# Side-chain swaps in a nanobody against a CENP-V/GFA domain protein

The starting design is a 119-residue nanobody with no reliably predicted position on its target, a CENP-V/GFA domain-containing protein from Alphaproteobacteria. Every structure here is computed, and every binding outcome is inferred from those structures rather than measured.

Target sequence: MSEEVTATCLCGAVRISCGKPVGPGGYCHCEDCRKSTGSAFGVNIPFEVGEFRVISGEVGSFTKTADSGNELTRHFCSKCGSPLYGTSPQHPGRVYVKAGIIDQPSLVRPASQSWCQSKVEWSAIDPGLLSYPRGTN

Starting nanobody: EVQLVESGGGLVQPGGSLTLSCAASGFTFSSFVMAWYRQAPGKKRELVAGIDSSGRTYYMDSVKGRFTISRDNAKNSVYLQMNSLRAEDTAVYYCAAFDFKGPQPSTYWGQGTLVTVSS

In silico complex, binder last:
Amino acid sequence: MSEEVTATCLCGAVRISCGKPVGPGGYCHCEDCRKSTGSAFGVNIPFEVGEFRVISGEVGSFTKTADSGNELTRHFCSKCGSPLYGTSPQHPGRVYVKAGIIDQPSLVRPASQSWCQSKVEWSAIDPGLLSYPRGTN
Amino acid sequence: EVQLVESGGGLVQPGGSLTLSCAASGFTFSSFVMAWYRQAPGKKRELVAGIDSSGRTYYMDSVKGRFTISRDNAKNSVYLQMNSLRAEDTAVYYCAAFDFKGPQPSTYWGQGTLVTVSS
């Protein structure tokens, strides 16, 4: 039985067919993830690009180059601003969907956290997760 | 229309070398991320190596130090130099192109070229 995942932005205009997750995903504590989500962290679930399809809605994007030279393009709903998904040349073939817009939250369970050296002190997350001081730049 | 055409596959003995080429057309080659994937019989297609628009390269662990990906933007071509080949490298190798910046991430595939490493 396929465990297909879909995602919808806050206003409902953007609808996405994601396919099946290719991993459990994780929290990212880096400053860019905090600023792009307005949260203490971002939570990203990886999917295969070939199974990922934006079904409807207008999607805006913003590309930022990290100090390492790695580019990350973050996509958001042009109408309501919901952060939706990101892509990076460092991981070709993958798209990282924000866990918060996933329509079936029981089908995802983030298992790691990255950029722990940038974590805000008031954020409390399960200390048993796989933790990385750094991560995707 | 996007076209990716692989060449350079063939039969090679263990320890040998082979260079795969991929000629691309129908898109702005210099802005795409290019990659080589492979698929052995009965296995899932797996990423072998990638190279981004700035020339940064990425490799799967089992090929690191043996394979080198490169691109020539003037010729719209990407290459995979495969050295110290092993039987486990036997697979159909696919050239792939990825659009990262558009609202719909897209993947384009070539037809594949067979590499057989036989003892």
């Amino acid at each position: 039985m396929s465990e297909e995942v879909t995602a919808t932005c806050l206003c409902g205009a953007v609808r996405i067919s994601c396919g099946k997750p290719v991993g459990p995903g994780g929290y990212c504590h880096c400053e860019d993830c905090r600023k792009s989500t307005g949260s203490a962290f971002g939570v990203n679930i990886p999917f295969e690009v070939g199974e990922f399809r934006v079904i409807s809605g207008e999607v805006g994007s913003f590309t930022k180059t990290a100090d390492s030279g790695n580019e990350l393009t973050r996509h958001f709903c042009s109408k309501c601003g919901s952060p939706l998904y990101g892509t990076s040349p460092q991981h070709p073939g993958r798209v990282y969907v924000k866990a918060g817009i996933i329509d079936q939250p029981s089908l995802v369970r983030p298992a790691s956290q990255s950029w722990c050296q940038s974590k805000v002190e008031w954020s409390a997350i399960d200390p048993g997760l796989l933790s990385y001081p750094r991560g995707t730049n | 229309e996007v076209q990716l055409v692989e060449s350079g596959g063939g039969l090679v003995q263990p320890g040998g070398s082979l260079t795969l080429s991929c000629a691309a057309s129908g898109f702005t080659f210099s802005s795409f991320v290019m990659a080589w994937y492979r698929q052995a019989p009965g296995k899932k297609r797996e990423l072998v190596a990638g190279i981004d628009s700035s020339g940064r390269t990425y490799y799967m662990d089992s090929v690191k130090g043996r394979f080198t990906i490169s691109r020539d933007n003037a010729k719209n071509s990407v290459y995979l130099q495969m050295n110290s080949l092993r039987a486990e490298d036997t697979a159909v190798y696919y050239c792939a192109a990825f659009d990262f910046k558009g609202p719909q991430p897209s993947t384009y595939w070539g037809q594949g070229t067979l590499v057989t490493v036989s003892s």

Residues are numbered sequentially along each chain, not by an antibody scheme. Each candidate makes two swaps in the binding loops (CDRs) of the running best, initially the starting design.

Candidate 1. Histidine in place of Tyr58 (CDR2) and leucine in place of Ser106 (CDR3) give a binder predicted to be impaired. Neither this candidate nor the start has a dependable pose, so contacts cannot explain the difference.

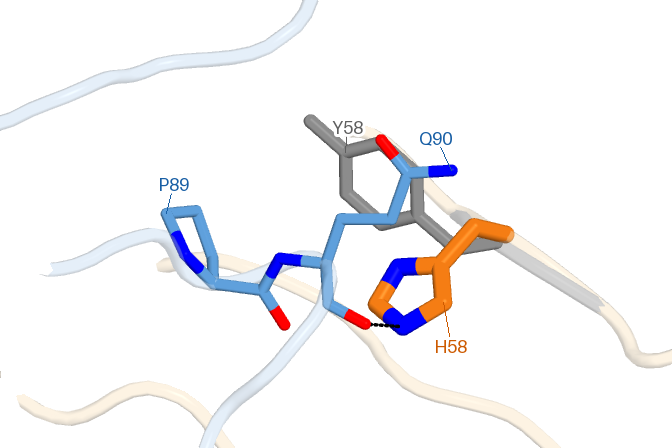
Histidine in place of Tyr58 near target Pro89 and Gln90, with the old binder overlaid on the new pose (old side chain gray, new orange, target residues blue). Here and below, any dashes link polar atoms that lie close in one sampled model; the description keeps to bonds found in a majority of the models.

Candidate 2. With threonine in place of Phe98 and tyrosine in place of Phe100, both in CDR3, predicted binding is weaker than that of the running best. Both positions become more polar, and the placement stays uncertain.

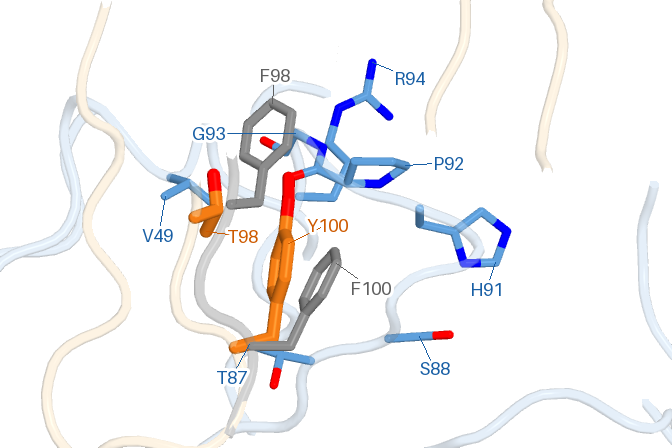
The swaps to Thr98 and Tyr100, with target Val49, Thr87, Pro92 and Gly93.

Candidate 3. A variant with phenylalanine in place of Asp52 and asparagine in place of Arg56 is expected to bind less tightly than the running best. CDR2 loses two charges, but no trustworthy interface emerges to show whether they matter.

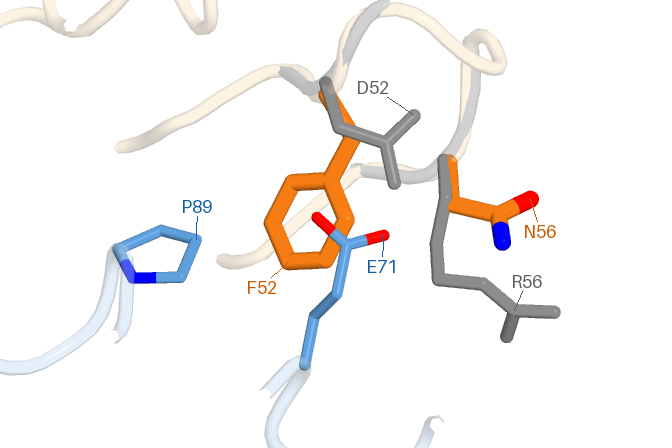
The swaps to Phe52 and Asn56, overlaid in the new pose beside target Glu71 and Pro89.

Candidate 4. With tryptophan in place of Phe98 and serine in place of Lys101, computed affinity moves downward. Enlarging one CDR3 ring while removing a nearby positive charge leaves the pose unresolved.

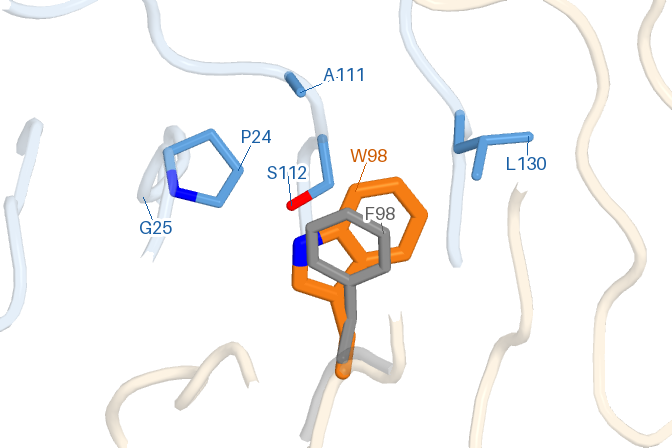
The swap to Trp98, overlaid in the new pose beside target Pro24, Gly25, Ala111 and Leu130.

Candidate 5. With tyrosine in place of Asp52 and arginine in place of Gln104 (CDR3), the binder's modelled hold on the target is weaker. Again there are no reliable contacts to interpret.

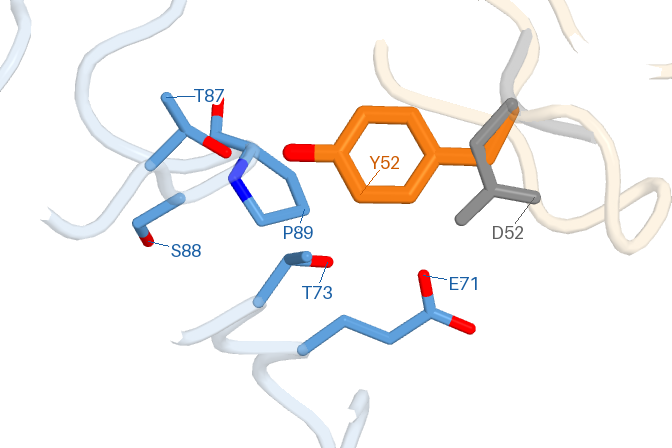
The swap to Tyr52, overlaid in the new pose beside target Glu71, Thr87 and Pro89.

Candidate 6. Phenylalanine in place of Asp52 and aspartate in place of Thr107 (CDR3) yield a binder predicted to be impaired. In effect a negative charge moves from CDR2 to CDR3, and the nanobody still finds no definite site.

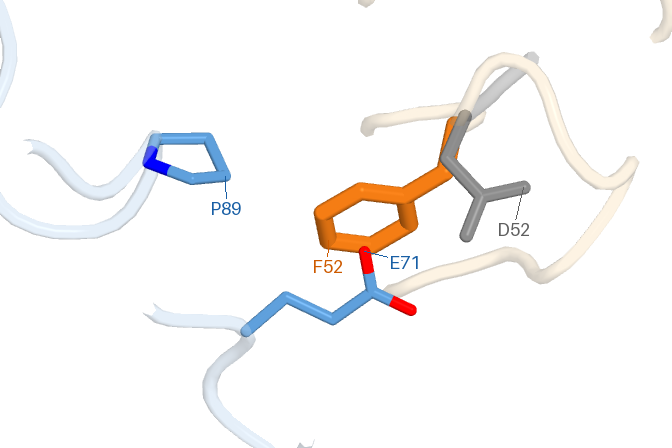
The swap to Phe52, overlaid in the new pose beside target Glu71 and Pro89.

Candidate 7. With tryptophan in place of Val33 (CDR1) and tyrosine in place of Asp52, predicted binding is weaker than that of the running best. The added aromatic bulk does not settle the pose, and the starting design is retained.

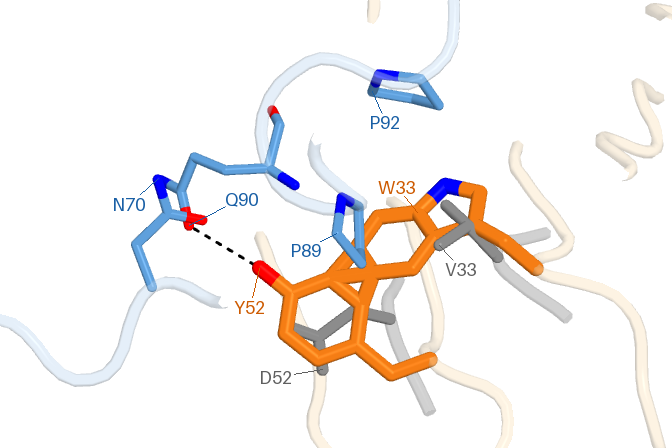
The swaps to Trp33 and Tyr52, with target Asn70, Pro89, Gln90 and Pro92.

Candidate 8. A variant with tryptophan in place of Phe98 and arginine in place of Pro103 (CDR3) is expected to bind far more tightly than the running best. A well-defined pose appears, with Trp98 resting against target Pro92, Gly93 and Arg94. Arg103 lies against target Val54 and Val59, hydrogen-bonds to the backbone of target Gly57, and bonds through its own backbone to target Tyr85. Arginine plausibly suits this spot because its long hydrocarbon stem can cover valines while its tip reaches polar partners. Trp98 also appeared in candidate 4, which points toward Arg103, although neither swap is isolated. Both are carried forward.

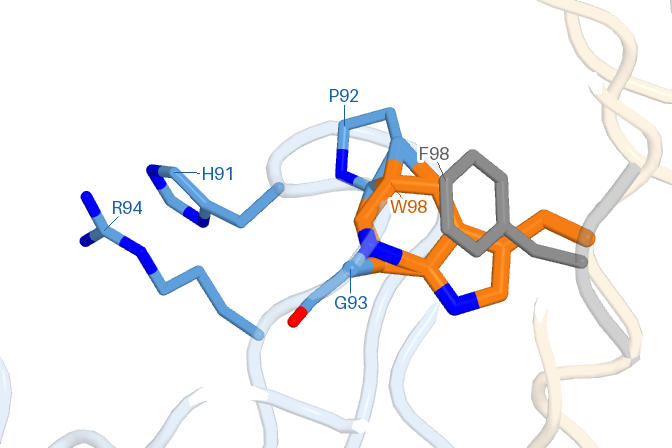
Tryptophan in place of Phe98, with target His91, Pro92, Gly93 and Arg94.

Candidate 9. With lysine in place of Arg56 and alanine in place of Pro105 (CDR3), computed affinity moves sharply downward. Position 56 trades a hydrogen bond to the backbone of target Gly69 for one to Asn70. Pro105 nestles among target Phe52, Tyr85, Thr87 and Val95, whereas alanine only grazes Val49, Thr87 and Val95. Binder Gln104 also loses its bond to the backbone of target Phe52. Underfilling this largely hydrophobic patch probably outweighs the packing gained elsewhere in CDR3.

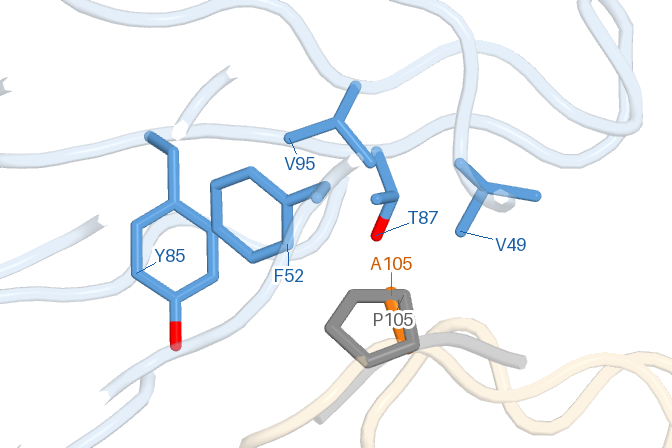
Alanine in place of Pro105, with target Val49, Phe52, Tyr85, Thr87 and Val95.

Candidate 10. With phenylalanine in place of Trp98 and asparagine in place of Gln104, the modelled hold is far weaker. In the running best, Trp98 covers target Pro92 to Arg94, and Gln104 hydrogen-bonds to the backbone of target Phe52 and Val54. The candidate can no longer be placed reliably. Asparagine, one carbon shorter, may fail to reach that backbone, though the two swaps cannot be separated here.

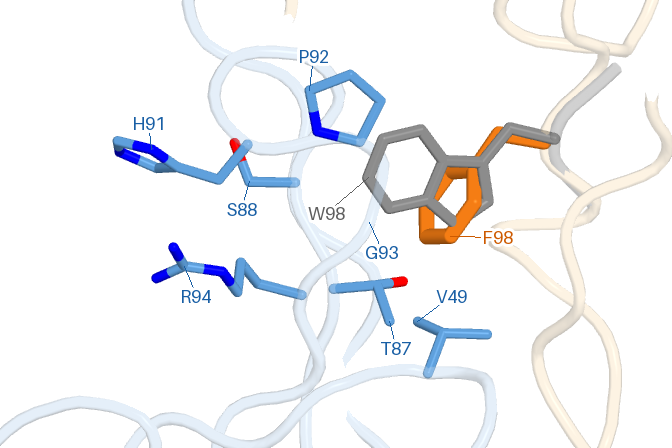
Phenylalanine in place of Trp98, with target Val49, Pro92, Gly93 and Arg94.

Candidate 11. Leucine in place of Phe100 and alanine in place of Thr107 give a binder predicted to be improved. Leu100 keeps the bond from its backbone to target Thr87 and still leans on that residue, but exchanges the ring's contacts with target Glu71, Ser88 and Pro89 for Pro92. Thr107 only brushes target Val49 and Gly93, and alanine makes no lasting contact. Binder Pro105 shifts from target Val95 to Val49, and binder Asp52 comes near the like charge of target Glu71. Leucine may fit more comfortably, but the contacts do not clearly explain the gain. Both swaps are carried forward.

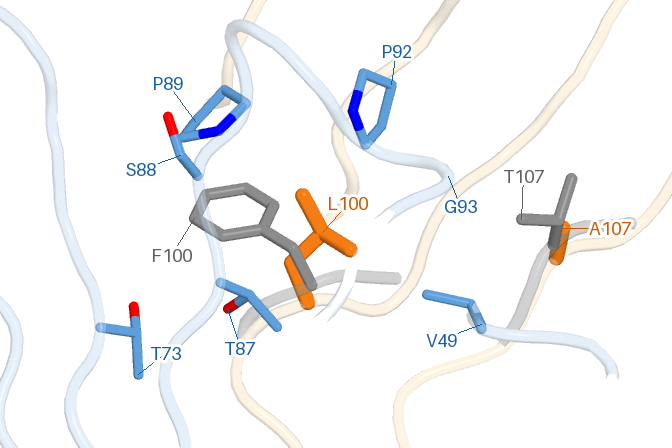
The swaps to Leu100 and Ala107, with target Val49, Thr87, Pro89, Pro92 and Gly93.

Candidate 12. With threonine in place of Arg56 and phenylalanine in place of Trp98, predicted binding is stronger than that of the running best. Thr56 gives up arginine's packing and hydrogen bond at target Gly69, while Phe98 meets target Val49, Pro92 and Gly93 just as tryptophan does. Binder Pro105 returns from target Val49 to Val95. The source of the gain is unclear, but the smaller ring appears sufficient, which implicates Asn104 in the decline of candidate 10. Both swaps are carried forward.

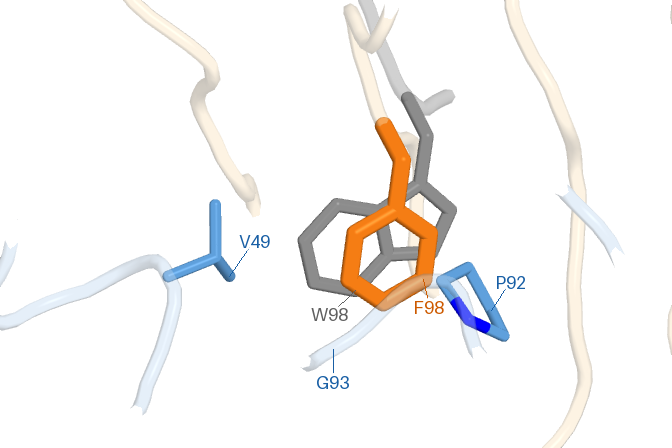
Phenylalanine in place of Trp98, with target Val49, Pro92 and Gly93.

Candidate 13. A variant with glutamine in place of Lys101 and methionine in place of Pro105 is expected to bind less tightly than the running best. Neutral glutamine forfeits lysine's salt bridge with target Glu71. Methionine keeps proline's contacts with target Phe52, Thr87 and Val95 but misses Tyr85, and binder Leu100 loses its bond and packing with target Thr87. The lost charge pair, a more flexible loop, or both may be responsible.

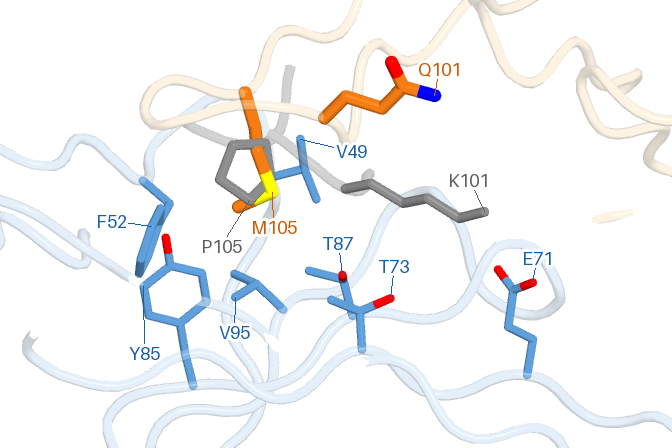
The swaps to Gln101 and Met105, with target Phe52, Glu71, Tyr85, Thr87 and Val95.

Candidate 14. With threonine in place of Leu100 and phenylalanine in place of Pro105, computed affinity moves steeply downward. Both original residues touch target Thr87, and without them the pose becomes uncertain. Threonine offers less nonpolar surface than leucine, while phenylalanine is bulkier than proline and lacks its backbone constraint, so either could unseat CDR3.

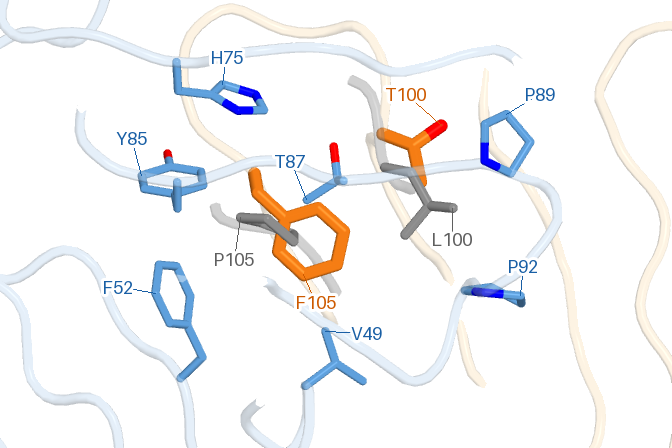
The swaps to Thr100 and Phe105, with target Phe52, Tyr85, Thr87 and Pro92.

Candidate 15. With histidine in place of Tyr58 and glutamate in place of Gln104, the modelled hold is weaker. Tyrosine spans target Pro89 and Gln90, whereas histidine reaches only Gln90. Glu104 still touches target Arg53 and bonds to the backbone of Val54, but loses the bond to Phe52, perhaps because a carboxylate cannot donate a hydrogen bond as an amide can. Binder Pro105 also slips off target Val95.

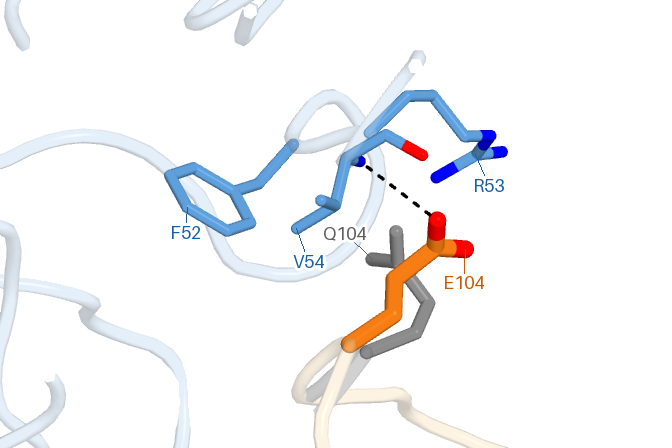
Glutamate in place of Gln104, with target Phe52, Arg53 and Val54.

The best design overall is candidate 12, which has a confidently modelled interface and is predicted to bind far better than the start. It differs from the start by Thr56, Leu100, Arg103 and Ala107, with position 98 back at phenylalanine.

Final nanobody: EVQLVESGGGLVQPGGSLTLSCAASGFTFSSFVMAWYRQAPGKKRELVAGIDSSGTTYYMDSVKGRFTISRDNAKNSVYLQMNSLRAEDTAVYYCAAFDLKGRQPSAYWGQGTLVTVSS

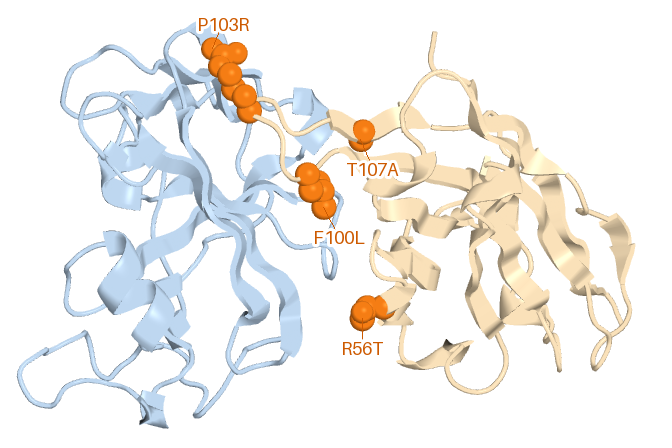
The final complex, with the target pale blue, the binder pale orange and side chains that differ from the start as orange spheres.

Against this target, the predictions favor an interface carried by CDR3. They favor an aromatic ring at binder position 98 against target Val49, Pro92 and Gly93, leucine at 100 beside target Thr87, and a positive charge at 101 facing target Glu71. Further along, they favor arginine at 103 across target Val54 and Val59, glutamine at 104 to bond with the target backbone, and proline at 105 on the patch formed by target Phe52, Tyr85, Thr87 and Val95. Binder Val33, Asp52 and Tyr58 add support around target Pro89, while positions 56 and 107 need no steady contact.

The predictions disfavor designs that replace Pro105, shorten or charge Gln104, neutralize Lys101, make positions 98 or 100 more polar, shrink Tyr58 to histidine, or put an aromatic ring at binder position 52. Because the swaps come in pairs, and some lack a reliable pose, each single-position preference remains an inference.